# A nanobody interface with a Lactobacillaceae twin-arginine translocation pathway signal protein

The surface that this nanobody covers combines a helical stretch, rich in charged side chains, with neighbouring loops that present tryptophan and tyrosine rings. It belongs to a Lactobacillaceae protein annotated as a twin-arginine translocation pathway signal, and the sequence shown may be only one domain.

Target sequence: MADEQNALVLYFSWSGNTKRAAQQVQRLSGADIEEIQPVVPYSSDYQAAGKRAEGEKDQAIHPEIRPLTSDLTAYDVIYVGFPTWWYQPPMIIHSLFEQNDFKGKRIIPFVTSASSSVTDSVPVLQQLATAAGAELEQGFTANKPRIIEKYFK

Starting nanobody: EVKLVESGGGLVQPGGSLRLSCAASGGSFRLFIMGWYRQTPGKQRDLVADIIYDGIAKYGDSVKGRFTISRDNTKNTVYLQMNSLKPEDTAVYYCARLRWRSDRDPDSEVFYWGQGTQVTVSS

A model of the two together, with the target as the first chain:
Amino acid sequence: MADEQNALVLYFSWSGNTKRAAQQVQRLSGADIEEIQPVVPYSSDYQAAGKRAEGEKDQAIHPEIRPLTSDLTAYDVIYVGFPTWWYQPPMIIHSLFEQNDFKGKRIIPFVTSASSSVTDSVPVLQQLATAAGAELEQGFTANKPRIIEKYFK
Amino acid sequence: EVKLVESGGGLVQPGGSLRLSCAASGGSFRLFIMGWYRQTPGKQRDLVADIIYDGIAKYGDSVKGRFTISRDNTKNTVYLQMNSLKPEDTAVYYCARLRWRSDRDPDSEVFYWGQGTQVTVSS
Repeated sequence: MADEQNALVLYFSWSGNTKRAAQQVQRLSGADIEEIQPVVPYSSDYQAAGKRAEGEKDQAIHPEIRPLTSDLTAYDVIYVGFPTWWYQPPMIIHSLFEQNDFKGKRIIPFVTSASSSVTDSVPVLQQLATAAGAELEQGFTANKPRIIEKYFK
Repeated sequence: EVKLVESGGGLVQPGGSLRLSCAASGGSFRLFIMGWYRQTPGKQRDLVADIIYDGIAKYGDSVKGRFTISRDNTKNTVYLQMNSLKPEDTAVYYCARLRWRSDRDPDSEVFYWGQGTQVTVSS
């Protein structure tokens, strides 16, 4: 039998804020960690990235991600980290669930926008988790180290 | 350069209504979340409401059902319709421009504030 609580942190980060949060989640949980990488990277330019994010949201475009190097069958718990874009998960998070098998996994979301708490993303995440046969658990807002620490106490 | 100019504040009786306007100059209005915050002396600015380019809006708990935020992207203007006003709504109301990645923390990188307009609800 696999040990319970084998965990993986999967995160998408544009400006680096989610990466820092994901590294703290890794330290506190003992999880493995992998960055979700789009095949076509987002521009570092605010205007260009914002217009692409708007277009993806409005047109339901799910940008392709590179194959994960982690073997999901080895993990029971998946932390999924991302910034909040336009009040919801970046559309690349749809691609994560579509390109990989999360059946039977426990999904714990963490988001890096303090004023847009994880609850903004719950409707989309619940839809993705249900379609994947996964269990969405209550996540947390990951903007500040103290909030992340509180979750793991 | 970005400039935000509020108007529409004033003195109103409890139960009354006011409509605030905020005219924004500078490019890329559509690419920003526009918002209203309010502040009483000695306190942090609190979210009243914000709204993205397609009209989807979020509200603070104390104003849900009484206030409506809207925007006109062709006029670069955001509005706050305030109904059923209460004395506790008395504050300076600030127009704000926020990044599309939704950073509402007043102490972080919320970047552009108007001068503020006073709303006073008193008999």

Numbering runs sequentially along each chain and follows no antibody scheme. All structures and effects on binding are a prediction model's estimates, presumably reasonable but never measured. Each candidate is made from, and compared with, the best design so far, called the template.

## CDR1 and its neighbours, from the helix to the loops

The first candidate is L31->N/D103->S. Binder L31 rests against target Q47, G50 and K51, and its backbone hydrogen-bonds to target Y46, while binder D103 has no steady partner. In short, predicted binding is far worse. The variant cannot be placed reliably on the target. Loss of the leucine's nonpolar packing is a plausible cause, although the two mutations are not separated.

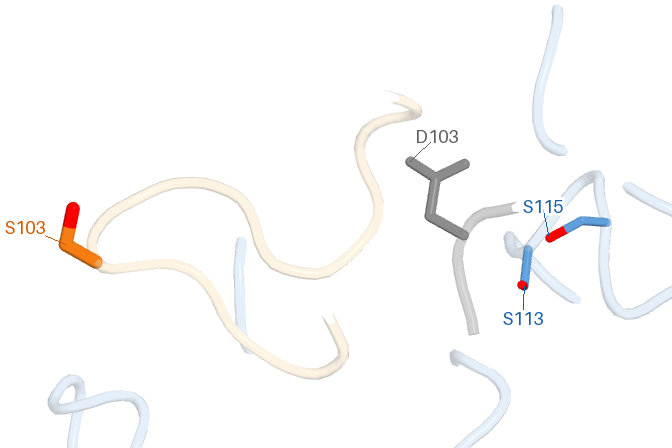
Binder D103->S near target S113 and S115, with the old side chain in gray, the new one in orange and target residues in blue. Each close-up shows one of several predicted models, with close polar atoms joined by dashes; the discussion ignores those that don't recur across predictions.

L31->H/Y53->F changes the same leucine along with binder Y53, which lies against target E54, D58 and W86 and hydrogen-bonds to K57 and D58. The modelled grip on the target loosens greatly. No dependable binding arrangement emerges, and either the polar ring at position 31 or the missing hydroxyl at 53 could be responsible.

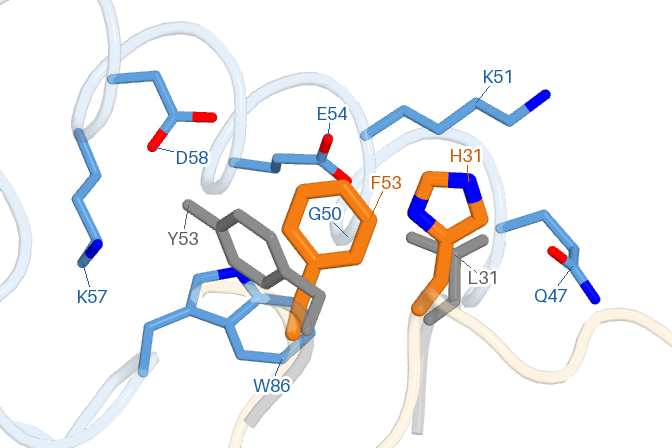
Binder L31->H/Y53->F with target Q47, G50, K51, E54, K57, D58 and W86.

S102->L/R104->Y lies in CDR3, where binder S102 grazes target T84 and S113 and binder R104 makes no lasting contact. If these mutations were made, predicted binding would be essentially untouched. The leucine settles against target S113 and A114 and the tyrosine brushes N17, while binder L31 loses target K51. These small changes may cancel, and the template stays.

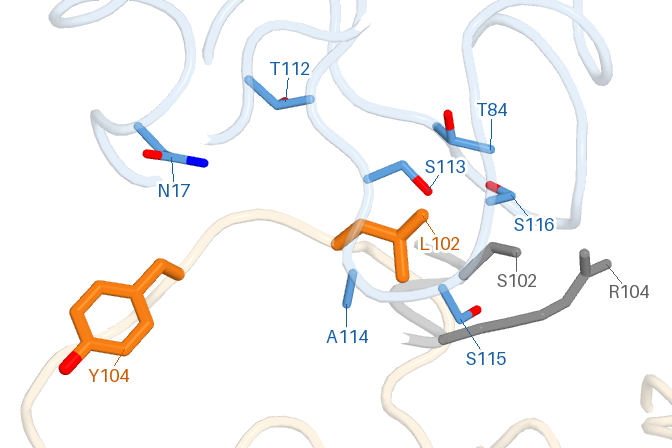
Binder S102->L/R104->Y with target N17, T84, S113 and A114.

In S28->Q/D50->L, the original serine touches and hydrogen-bonds to target Q47, and the aspartate bonds to target Y87 through both backbone and side chain. When it comes to this pair, computed binding gets much worse. The position of the nanobody becomes uncertain. Leucine cannot replace the aspartate's side-chain hydrogen bond, but the longer glutamine may also contribute.

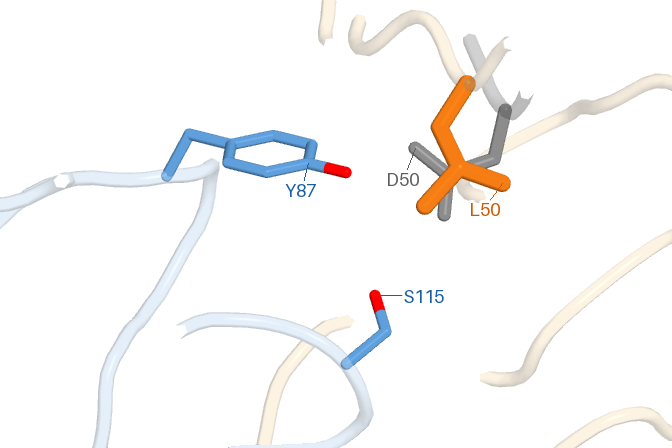
Binder D50->L with target Y87 and S115.

F32->Y adds a hydroxyl to a binder ring that rests on target Y46. What happens to predicted binding is that it drops steeply. There is no trustworthy complex to inspect, but the site may lack either room or a polar partner for the added oxygen.

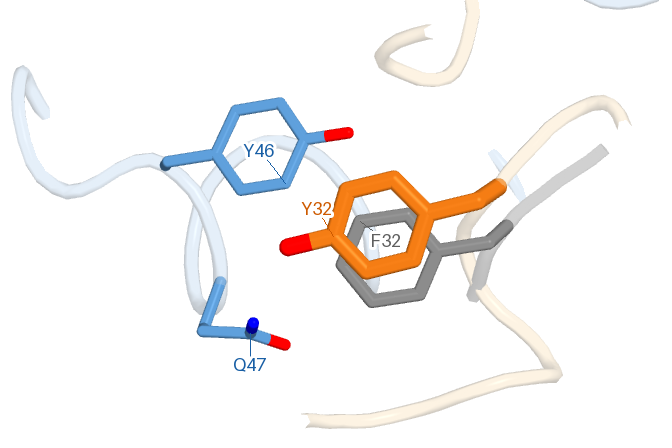
Binder F32->Y with target Y46 and Q47.

## CDR2 around target Y87

I52->Y replaces a branched binder side chain that contacts target W86 and Y87. Summed up briefly, the prediction is far worse. The variant finds no well-defined placement, which suggests that a tyrosine ring is too large for the space beside these two aromatics.

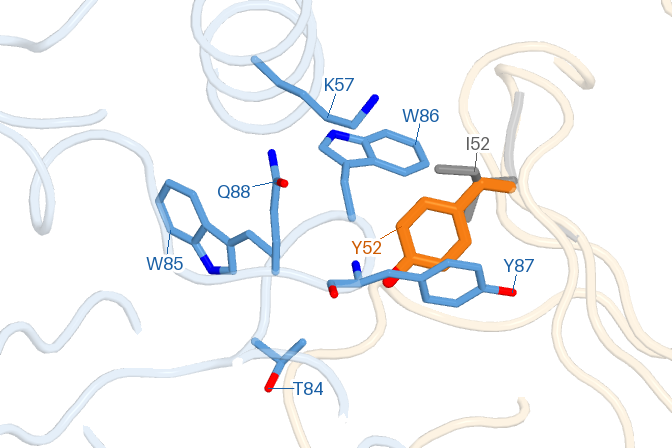
Binder I52->Y with target K57, W85, W86 and Y87.

K58->W alters a binder lysine that lies along target Y87 and forms a salt bridge with target D120. The variant's expected grip loosens sharply. Its geometry is again unresolved. Tryptophan cannot form the salt bridge, and its bulk may be a further burden.

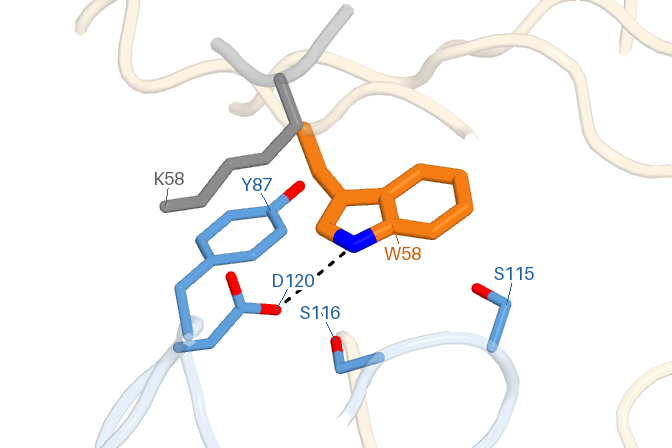
Binder K58->W with target Y87, S115, S116 and D120.

## CDR3 around target Y46

R99->P/V110->Y changes binder R99, which touches target Y46, and binder V110, which has no consistent contact. If both mutations were made, binding would be expected to improve greatly. Proline keeps the contact with target Y46, and binder Y110 and R101 now reach that ring too, while binder R104 gains target N143. Proline may stiffen the loop as tyrosine adds aromatic packing, but neither can be credited alone. This candidate becomes the template.

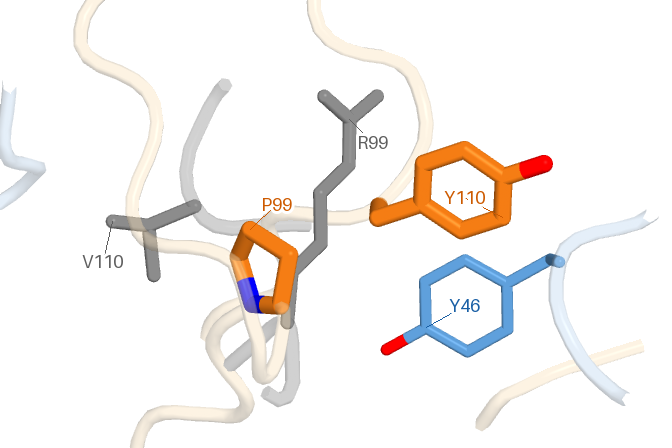
Binder R99->P/V110->Y with target Y46.

R104->Y replaces an arginine that, in this template, touches target S113, A114 and N143 and hydrogen-bonds to the A114 backbone. With this mutation, modelled binding stays about where it was. The tyrosine lies against target N17 instead, apparently an even trade, and is not carried forward.

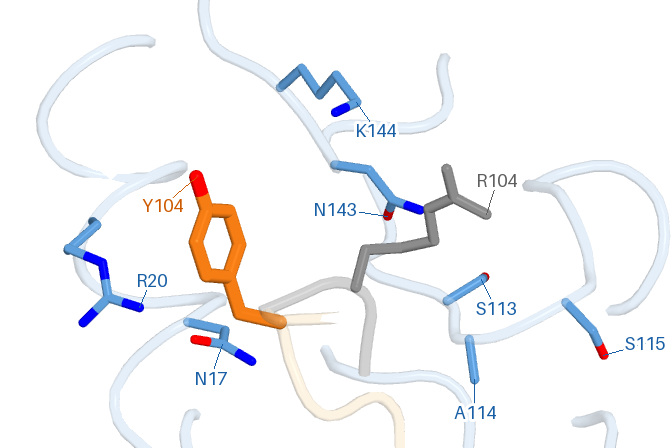
Binder R104->Y with target N17, S113, A114 and N143.

Y110->W enlarges the binder ring that meets target Y46. Predicted binding more or less stays put. Tryptophan keeps that contact, binder S102 gains hydrogen bonds to the backbone of target T112 and S113, and binder R104 loses target N143. Either aromatic seems adequate, and the template keeps tyrosine.

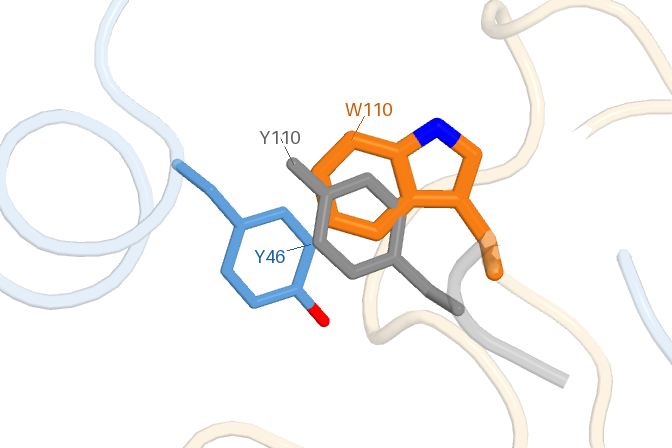
Binder Y110->W with target Y46.

## CDR2 at the charged part of the helix

Y53->R removes the binder ring that sits against target E54, D58 and W86, along with its hydrogen bonds to K57 and D58. Put briefly, computed binding is much worse. Arginine forms a salt bridge with target E54 but reproduces none of the other interactions. Binder D103 gains target P83, while binder S28 loses its hydrogen bond to target Q47, and contacts with target K51 and N143 lapse. A charge pair appears to be a poor substitute for the tyrosine.

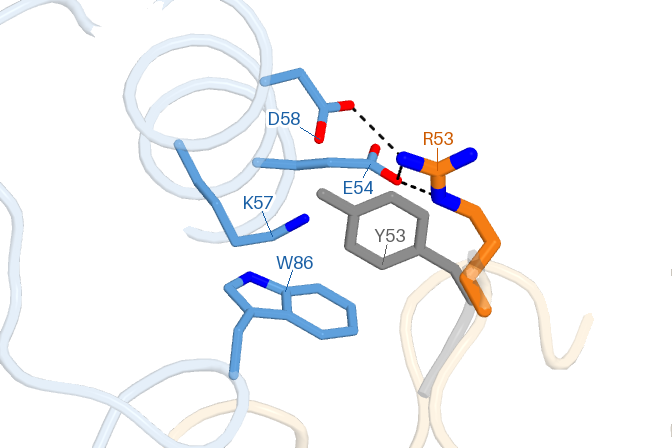
Binder Y53->R with target E54, K57, D58 and W86.

Y53->F removes only the hydroxyl, the group that bonds to target K57 and D58. The predicted grip loosens a great deal. Phenylalanine still lies against target E54, D58 and W86, but the hydrogen bonds are gone. They are the likely cause, since the other loss, the contact with target N143, is tolerated in Y110->W.

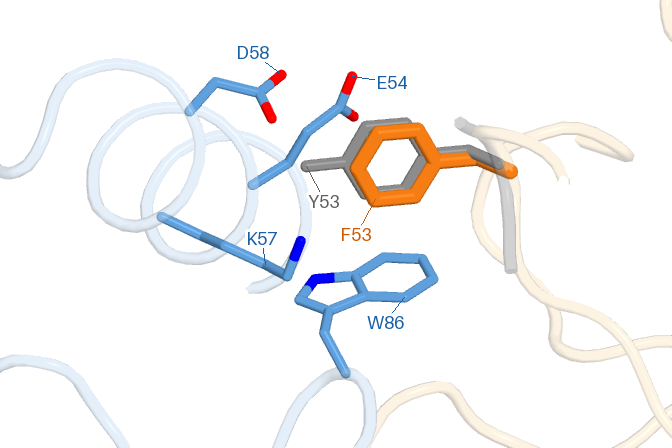
Binder Y53->F with target E54, K57, D58 and W86.

## CDR2 and CDR3 across the target's loops

I51->V/R101->L involves binder I51, whose backbone bonds to target Y87, and binder R101, which touches target W14 and Y46. Were this pair introduced, expected binding would be about unchanged. Valine keeps the backbone bond, and leucine keeps both rings and adds target W85. Binder W100 gains a hydrogen bond to target Y46, perhaps offset by losses at target Q47 and N143. Neither mutation is retained.

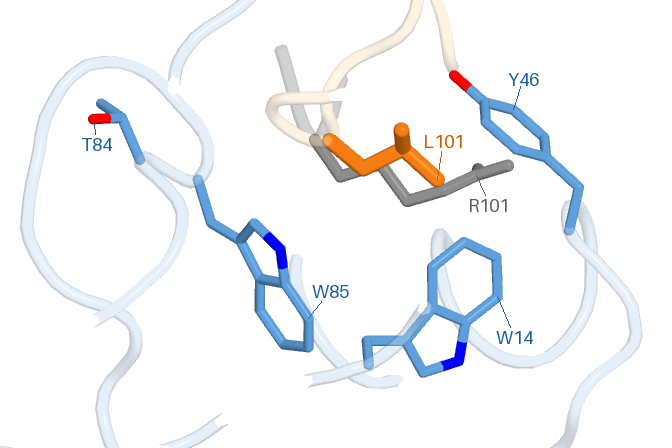
Binder R101->L with target W14, Y46, T84 and W85.

In I56->L/L98->M, the original isoleucine rests on target Y87, and the original leucine only skims target Y46, A114 and S115. As for predicted binding, it remains much as it was. Binder L56 still meets target Y87, and binder M98 stays peripheral, as might be expected of conservative exchanges. Binder S102 gains bonds to the backbone of target T84 and T112, and the target N143 contact is lost. The template is unchanged.

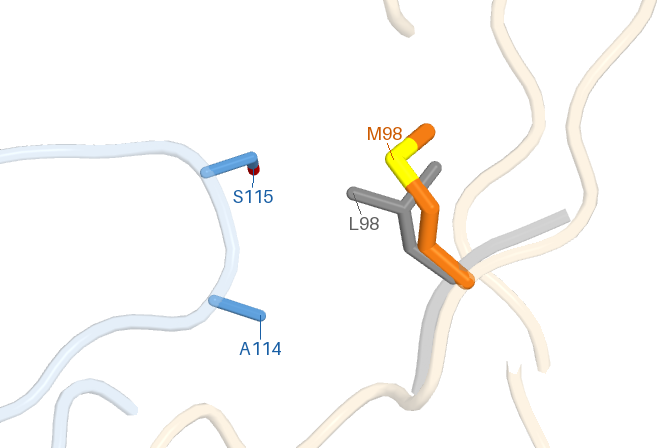
Binder L98->M with target A114 and S115.

R101->S shortens the binder side chain that lies against target W14 and Y46. What happens to modelled binding is that it goes up. Serine touches target W14 and W85 and hydrogen-bonds to the latter. Binder W100 also reaches target W14, and binder S102 bonds to the backbone of target T84 and T112, although the target N143 contact goes. Leucine also reached W85, and those backbone bonds have appeared before without benefit, so serine's small size and its own hydrogen bond are the likelier explanation. The mutation joins the template.

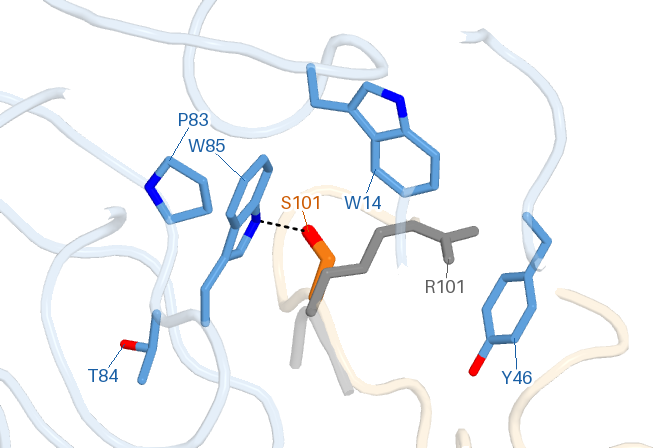
Binder R101->S with target W14, Y46, T84 and W85.

I56->T puts a smaller, more polar residue where the binder touches target Y87. In a word, the prediction is neutral. Threonine preserves the contact, as leucine did, suggesting a tolerant position. The template keeps isoleucine.

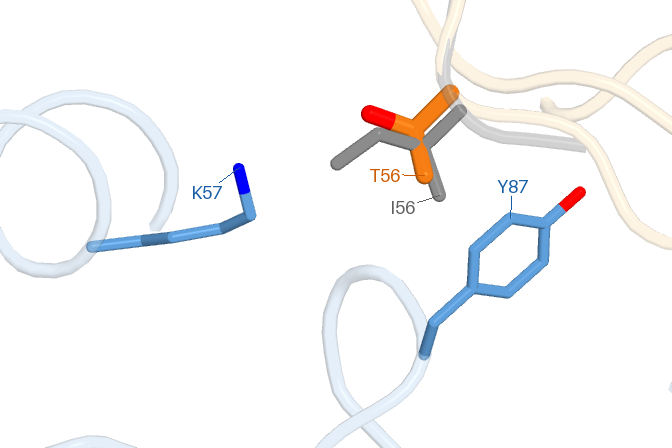
Binder I56->T with target K57 and Y87.

R104->Y is now made in the template carrying S101, where the arginine lies against target W14. The computed grip on the target tightens. Tyrosine contacts target S15 and Y46, and binder P106 gains target N17. Binder W100 gives up a bond to the backbone of target Y46, and binder D103 loses a backbone bond to target S15 and its packing against N17. The same mutation was neutral when binder position 101 held arginine, so serine there plausibly leaves room for the ring to reach target Y46. This mutation is kept.

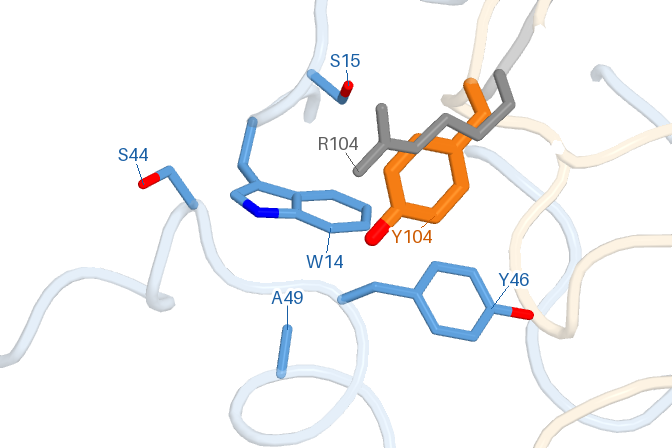
Binder R104->Y with target W14, S15 and Y46.

## The interface as a whole

The best design carries R99->P/R101->S/R104->Y/V110->Y, all in CDR3. It is predicted to bind far better than the starting nanobody, with a confidently modelled interface.

Final sequence: EVKLVESGGGLVQPGGSLRLSCAASGGSFRLFIMGWYRQTPGKQRDLVADIIYDGIAKYGDSVKGRFTISRDNTKNTVYLQMNSLKPEDTAVYYCARLPWSSDYDPDSEYFYWGQGTQVTVSS

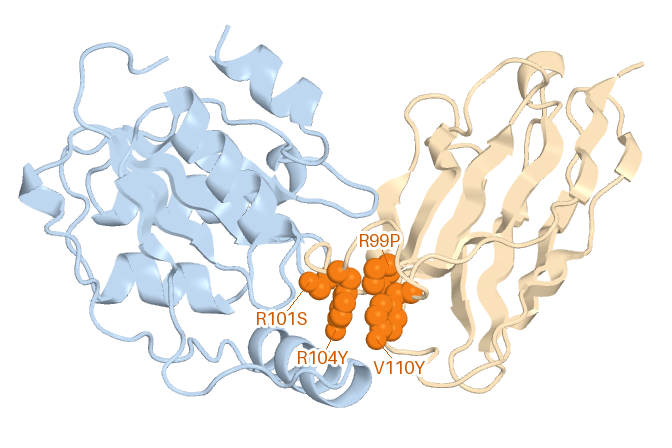
The whole final complex, with the target in pale blue, the binder in pale orange and the side chains that differ from the start as orange spheres.

The predictions favor a binder that surrounds target Y46 with rings, here F32, P99, W100, Y104 and Y110. Binder W100, which is never varied, spans the helix and target W85 and W86, and binder L31 supplies nonpolar packing on the helix. Small polar residues suit the adjoining loops: binder S101 bonds to target W85, binder S102 to target T84, T112 and S113, and binder D103 to the target segment from S13 to T18. In CDR2, the models favor a tyrosine with its hydroxyl at 53, a compact aliphatic residue at 52 and a lysine at 58 facing target D120. Support for binder L31 and D50 comes only from their contacts and from paired mutations.

Binder position 56 tolerates modest changes, and 110 accepts tyrosine or tryptophan. The predictions argue against bulky aromatics at 52 or 58, an added hydroxyl at 32 and the loss of the hydroxyl at 53. They also suggest choosing positions 101 and 104 together, since tyrosine at 104 helps here only alongside serine at 101.